A tryptophan on a helix of the calponin-homology domain of mouse filamin-B lay at the center of this binding site, its broad indole ring offering a surface for nonpolar side chains to gather around. Facing it was a helical minibinder of 67 residues. Every structure and outcome described here was a prediction, with no measured affinity behind it.

The target sequence: KIQQNTFTRWCNEHLKCVNKRIGNLQTDLSDGLRLIALLEVLSQKRMHHKYHQRPTFRQMKLENVSVALEFLDHESIKLVSIDSKAIVDGNLKLILGLVWTLILHYS

The starting binder: NETRAFGLIMYQSMDRFPELGVSREFREELREALENNDYEKIDELFDEFEPKFAAYLERRLRRLRRQ

In silico complex, binder last:
Amino acid sequence: KIQQNTFTRWCNEHLKCVNKRIGNLQTDLSDGLRLIALLEVLSQKRMHHKYHQRPTFRQMKLENVSVALEFLDHESIKLVSIDSKAIVDGNLKLILGLVWTLILHYS
Amino acid sequence: NETRAFGLIMYQSMDRFPELGVSREFREELREALENNDYEKIDELFDEFEPKFAAYLERRLRRLRRQ
């Protein structure tokens, strides 16, 4: 019942400039890379910490998403019940909540 | 709870996007549902709200493409 198509298109409009695309919002943010790319485009800033360019293991994915969430904390963006595990494990409601929060802040 | 988190985000968006045309009555129903942890009601309100938000984002995406 959650309309993810529009949220996905919003993300992709911003990701165009870095030649990245989300096909499935529930799963495609799990490694953190497209989330980080989106945040850098939206903010016009870089992550504060290094992250894994090829995150093959779950722990690497968790670390990448944590870099992104820490960045949002530095931007004073308050997240409601969203953590790295929710993103990596594909919790659709919490992922849509994250994207909605980004729309609110960066619109 | 995921539903409550989503409801809070939905509630915050109503002040930010007044062009969505959400009534004061709808906003008060959502506030009450959040206070009472009425997750079924929150889901019902989201189902009503989501198409309006989606339509707004579609119009905004059209403007972005023209730039």
């Amino acid at each position: 019942k959650i309309q993810q198509n529009t949220f996905t298109r919003w993300c992709n409009e911003h990701l165009k400039c870095v030649n990245k695309r989300i096909g499935n919002l529930q799963t495609d943010l799990s490694d953190g890379l497209r989330l980080i790319a989106l945040l850098e485009v939206l903010s016009q800033k870089r992550m504060h910490h290094k992250y894994h360019q090829r995150p093959t293991f779950r722990q690497m994915k968790l670390e990448n998403v944590s870099v992104a969430l820490e960045f949002l904390d530095h931007e004073s963006i308050k997240l409601v019940s969203i953590d790295s595990k929710a993103i990596v494990d594909g919790n659709l409601k919490l992922i849509l909540g994250l994207v909605w929060t980004l729309i609110l802040h960066y619109s | 709870n995921e539903t409550r988190a989503f409801g809070l985000i939905m509630y915050q968006s109503m002040d930010r996007f007044p062009e969505l045309g959400v009534s004061r009555e709808f906003r008060e129903e959502l506030r009450e549902a959040l206070e009472n942890n009425d997750y079924e009601k929150i889901d019902e309100l989201f189902d009503e709200f989501e198409p309006k938000f989606a339509a707004y984002l579609e119009r905004r995406l059209r403007r972005l493409r023209r730039q």

That tryptophan was the target's W100. The binder surrounded it with F6, I9, M10 and S13 from helix 1 and F46, F49 and F53 from helix 3. Helix 1 also reached the target's K93, L94 and L104, while the far end of helix 3 and the tail beyond it lay against the target's R9, W10 and E13. At each step, a script made one or more mutations in the parent, the best design up to that point.

## Step 1: Q12R + L64G

Q12R + L64G outperformed the starting design in silico and became the parent. On binder helix 1, Q12 had made no lasting contact, whereas the longer arginine lay against the target's L104. In the tail, glycine gave up the contact between L64 and the target's E13. Elsewhere, the binder's S13 gained a hydrogen bond to W100 and its R16 gained one to the backbone of the target's S107, although polar links to K93 were lost. Better coverage around L104 may have helped, but neither mutation was tested alone.

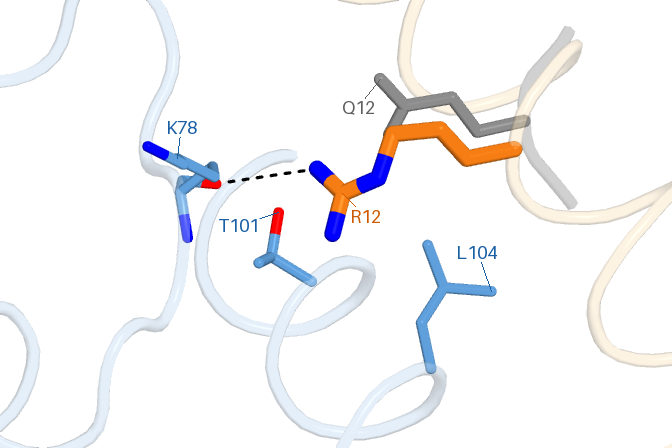
Q12R near the target's K78, T101 and L104, with the old side chain in gray, the new one in orange and target residues in blue. Each close-up shows one of several predicted models, with close polar atoms joined by dashes; the text counts only contacts that most of the models share.

## Step 2: M10I + F53W

The pair M10I + F53W was far inferior to the parent by the score. Both positions kept their partners: residue 10 on helix 1 still touched W100, and residue 53 on helix 3 still touched the target's F7 and W100. Farther out, the binder's R12 lost L104, and R16 and F17 lost S107. A branched isoleucine or a larger ring may have fitted poorly around W100 and disturbed that edge of the interface.

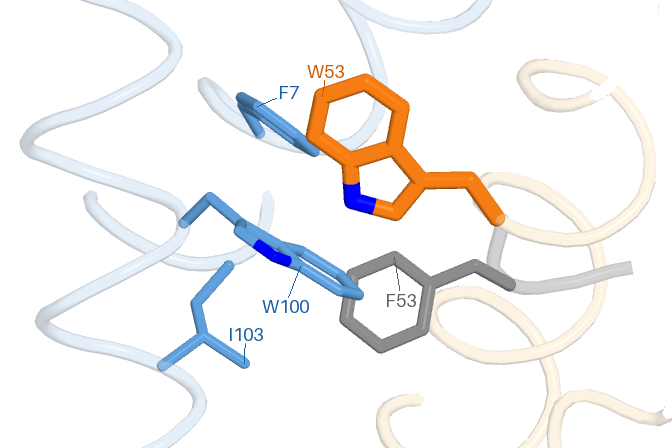
F53W beside the target's F7, W100 and I103.

## Step 3: R12I + R65E

With R12I + R65E, the design underperformed by a wide margin in silico. In the parent, R12 had rested on L104 and the tail's R65 had formed a salt bridge with the target's E13. The variant could not be placed reliably on the target, so its contacts were unknown. Glutamate might have repelled E13, and isoleucine might have fallen short of L104, but both ideas were inferences from the parent's structure.

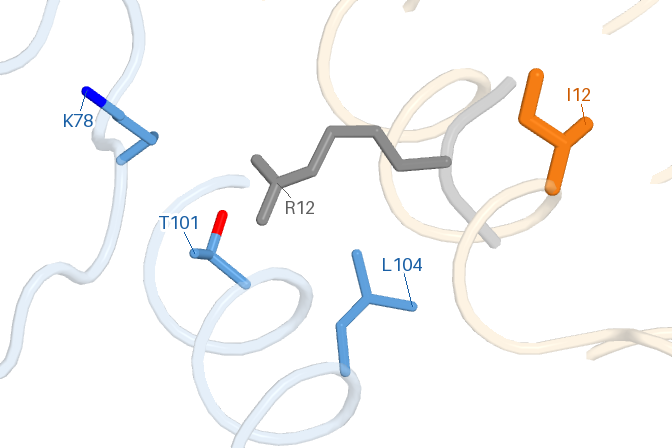
R12I, with the variant laid onto the parent's pose, near the target's K78, T101 and L104.

## Step 4: E35D + R65L

E35D + R65L was computed to be favorable, and both mutations were carried forward. Position 35, on binder helix 2, had no stable contact with the target before or after. At position 65, leucine traded the salt bridge to E13 for packing against the target's W10, E13 and H14. The starting design had placed R65 close to the target's R9, so removing a positive charge there may have helped, as might the new packing. An effect of D35 within the binder could not be excluded.

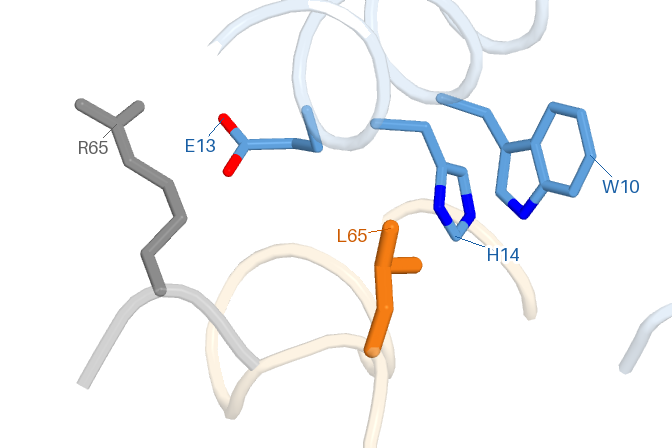
R65L, with the old binder laid onto the new pose, beside the target's W10, E13 and H14.

## Step 5: R12K + L61V

R12K + L61V came out strongly unfavorable in the computation. Lysine preserved the charge at binder position 12 but only grazed L104. On helix 3, L61 had spanned the target's R9, W10 and E13, while valine reached only W10. Both replacements were shorter than the originals, and either loss of reach could have caused the decline.

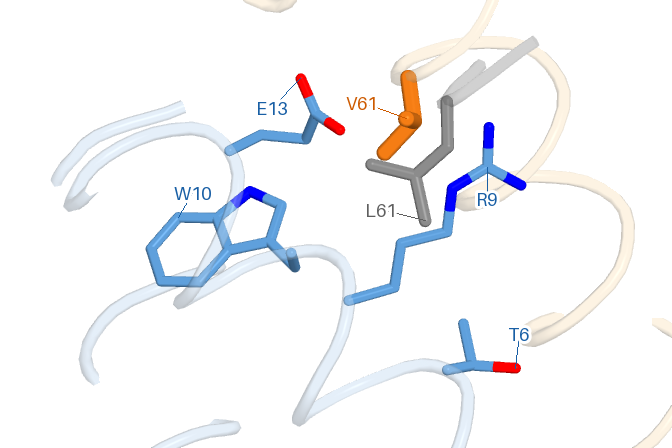
L61V facing the target's T6, R9, W10 and E13.

## Step 6: I9L

The single mutation I9L was superior by the score and joined the parent. This helix 1 residue sat against W100 both before and after, and the only added contact was between the binder's F17 and the target's I103. Leucine has the same atoms as isoleucine but branches farther from the backbone and generally suits a helix better. The gain plausibly came from a closer match to the indole ring or from a steadier helix.

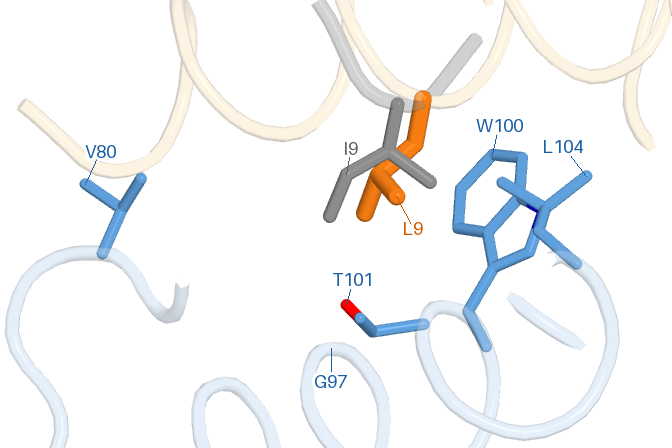
I9L among the target's V80, G97, W100, T101 and L104.

## Step 7: L61A

L61A greatly underperformed the parent in silico. Leucine had covered the target's R9, W10 and E13, whereas alanine kept no steady hold on any of them. The binder's nearby E58 also lost its hydrogen bond and packing with the target's T6. Because this mutation came alone, it pointed to a need for bulk at position 61, probably to cover the ring of W10 and the nonpolar stems of its charged neighbors.

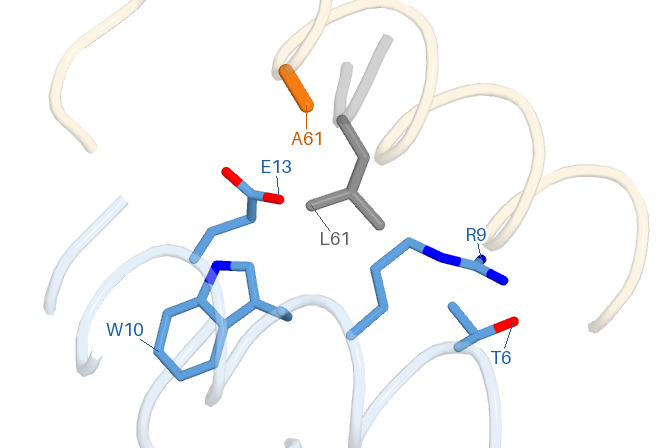
L61A opposite the target's T6, R9, W10 and E13.

## Step 8: E2Y

E2Y was computed to be roughly neutral, so the parent kept its glutamate. At the start of binder helix 1, tyrosine lay against K93 and L94 just as glutamate had, and it added a hydrogen bond to the target's N91. A hydrogen bond at the rim of an interface often merely replaces one to water, which may be why it brought no clear benefit.

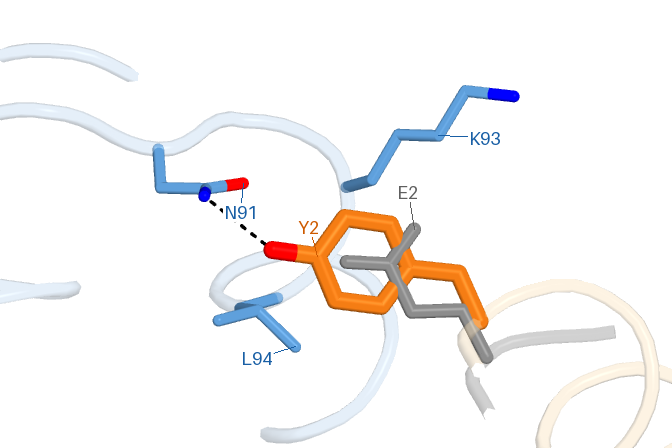
E2Y next to the target's N91, K93 and L94.

## Step 9: F17V

By the score, F17V was about level with the parent, and it was not kept. From the loop after binder helix 1, phenylalanine had touched the target's I103, L104 and S107, while valine only brushed L104. The binder's L9 picked up contacts with V80 and G97, and its E58 lost a salt bridge to the target's R9. Either the gains offset the losses, or the ring contributed less than its contacts suggested.

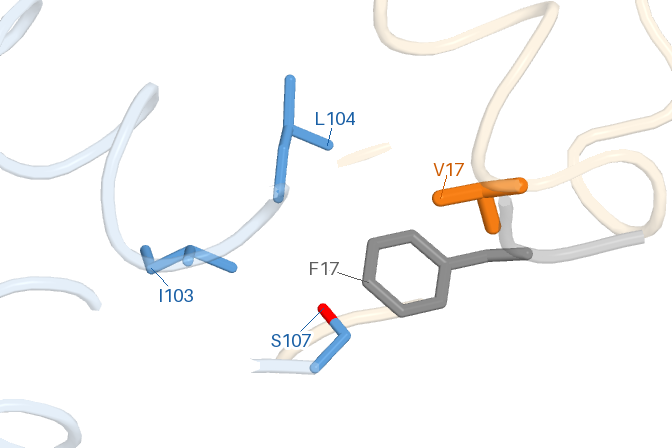
F17V near the target's I103, L104 and S107.

## Step 10: L9Y + R16Y

The combination L9Y + R16Y proved far inferior by the score. On helix 1, Y9 kept the contact with W100 and also touched G97. Y16 stayed against L104 but lacked the hydrogen bonds that arginine had made to the backbone of L104 and S107, and the binder's R12 came away from L104. Crowding beside W100 and the loss of those backbone bonds were both plausible causes that this step could not separate.

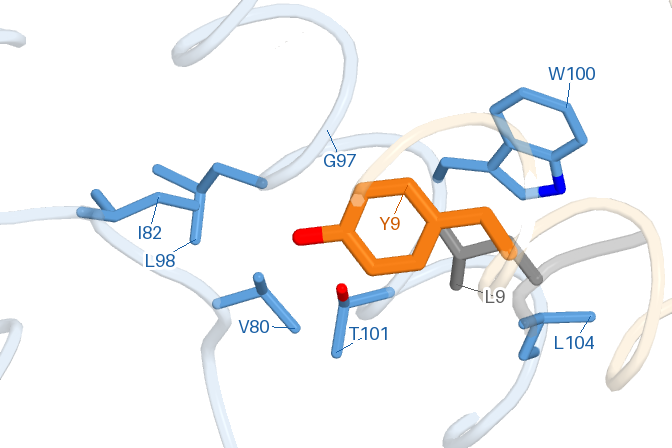
L9Y with nearby target residues including V80, G97, W100 and L104.

## Step 11: R12L + L57A

R12L + L57A was computed to be highly unfavorable. Leucine at binder position 12 left L104 and only skimmed V80. On helix 3, L57 had bridged the target's T6, F7 and I103, and alanine retained just I103. The binder also shifted on the target, with R16 losing its packing on L104 and F17 its packing on I103. Either original side chain may have helped hold the binder in place.

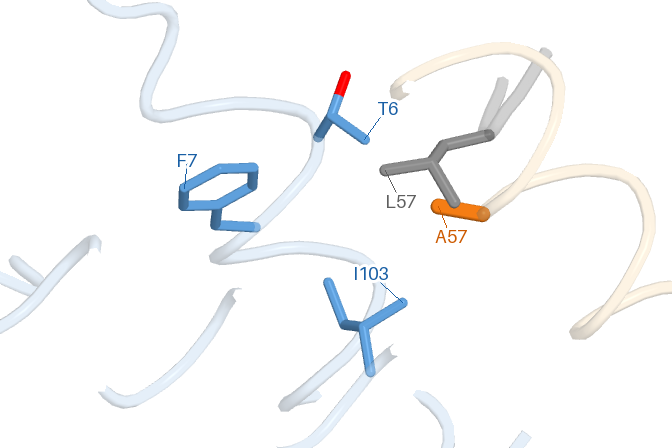
L57A beside the target's T6, F7 and I103.

## Step 12: L65A

L65A performed about as well as the parent in silico, and leucine stayed. In the parent's model, this tail residue had touched E13, while alanine made no persistent contact. Leucine's packing therefore seemed to matter little. In hindsight, the gain in step 4 may have owed more to the removal of arginine, or to E35D.

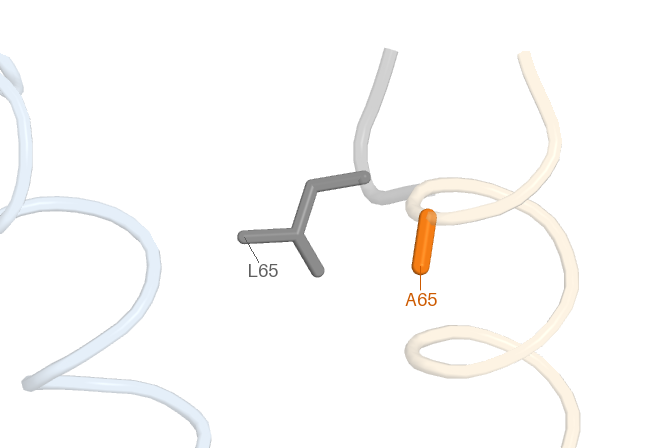
L65A, with the old binder laid onto the new pose and no target residue close enough to be drawn.

## Step 13: F17L

F17L made little difference by the score and was set aside. Leucine in this binder loop kept L104 but lost I103 and S107, and the binder's L9 again gained V80 and G97. Together with the valine result, this suggested that position 17 could accept smaller nonpolar side chains and did not need an aromatic ring.

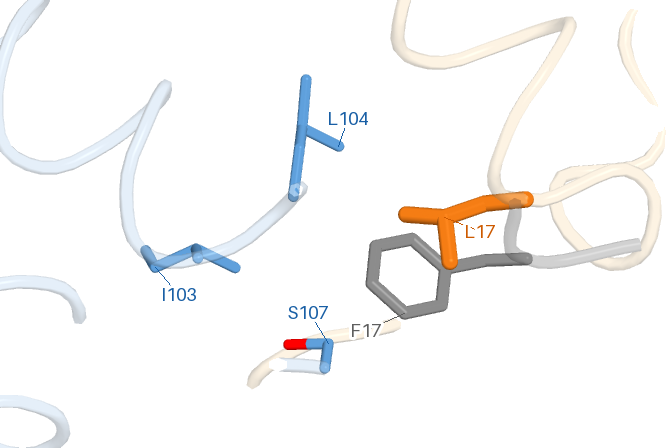
F17L alongside the target's I103, L104 and S107.

## Step 14: E2Q + L61I

E2Q + L61I outperformed the parent in silico and replaced it. Glutamine at binder position 2 kept the packing on K93 and L94 and added a hydrogen bond to the backbone of K93. Isoleucine at 61 covered the target's R9, W10 and E13, as leucine had and as valine and alanine had not. The binder's F46 also gained the target's Q3, while F6 lost K93 and G97. The benefit could have come from the backbone bond, a subtly different fit at 61, or both.

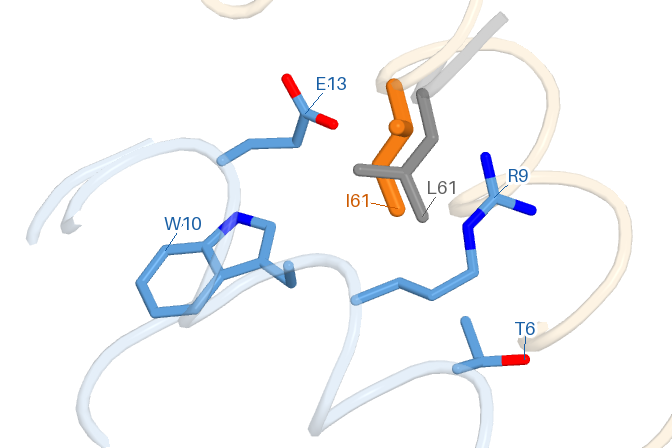
L61I facing the target's T6, R9, W10 and E13.

## Step 15: L9V

In silico, L9V underperformed severely. Valine on helix 1 still touched W100, but the binder's Q2 lost its hydrogen bond and packing with K93, and F46 lost Q3, while F6 regained K93 and G97. Valine is smaller than leucine and, like isoleucine, branches right beside the backbone. That shape may have changed how the helix sat against W100, consistent with leucine's advantage in step 6.

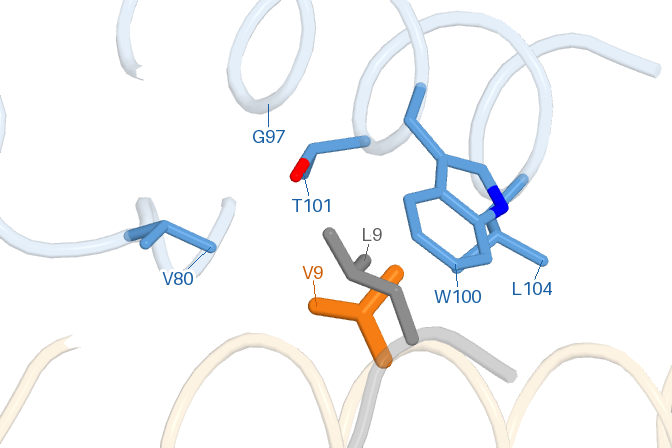
L9V among the target's V80, G97, W100, T101 and L104.

## Step 16: E50M

E50M was essentially neutral in the computation and was not carried forward. On binder helix 3, glutamate had lain against the target's Q3 and hydrogen-bonded to its backbone. Methionine kept the packing, gave up the bond and reached W100, while the binder's F46 lost Q3. The exchange of polar for nonpolar contact appeared to be an even one.

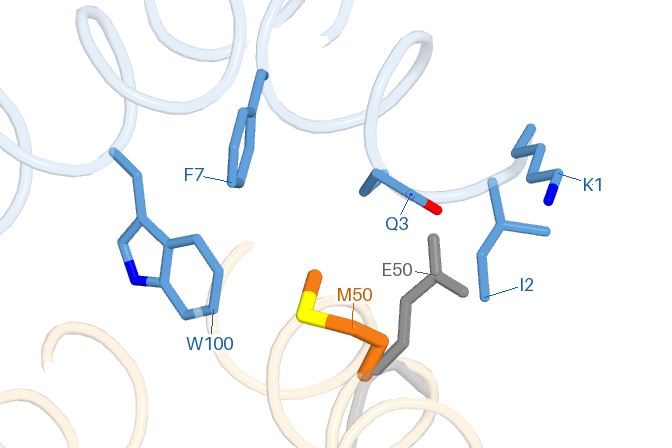
E50M near the target's K1, I2, Q3, F7 and W100.

## What the predictions favored

The best design overall came from step 14 and carried E2Q + I9L + Q12R + E35D + L61I + L64G + R65L. It was far superior to the starting binder by the score, and its interface was predicted with confidence.

Its sequence: NQTRAFGLLMYRSMDRFPELGVSREFREELREALDNNDYEKIDELFDEFEPKFAAYLERRIRRGLRQ

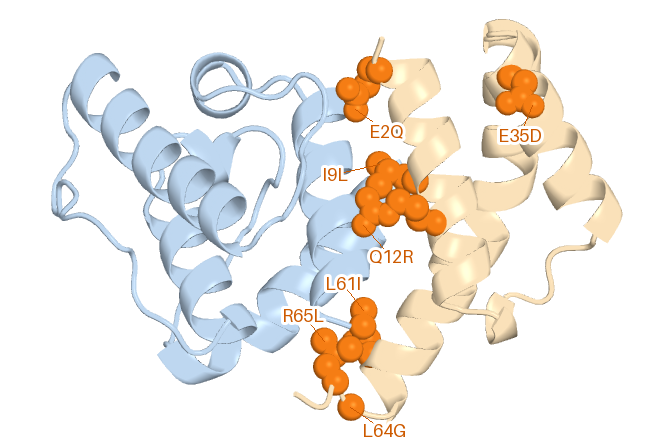
The final complex, with the target in pale blue, the binder in pale orange and the side chains that differ from the start as orange spheres.

The predictions favored a binder that enclosed the target's W100 with nonpolar side chains, here F6, L9, M10, F46, F49 and F53, plus a hydrogen bond from S13. Shape mattered within this cluster. At binder position 9, leucine was preferred to isoleucine and strongly preferred to valine. Larger aromatics at 9 or 53 appeared only in much poorer variants, though each came with a second mutation.

Along helix 3, the predictions favored leucine or isoleucine at binder position 61, large enough to span the target's R9, W10 and E13, and strongly disfavored alanine. They also supported keeping the binder's L57 against T6, F7 and I103, and its long R12 and R16 side chains against L104, although that evidence came entirely from paired mutations.

The edges were more forgiving. Binder position 17 accepted smaller nonpolar residues, 50 took glutamate or methionine, and 65 did about as well with alanine as with leucine. Position 2 tolerated glutamate or tyrosine and held glutamine in the best design. For predicted binding, the changes to avoid were shortening the side chains at 9 and 61 and, less certainly, trimming 57, replacing the arginines at 12 and 16, or crowding W100 with larger rings.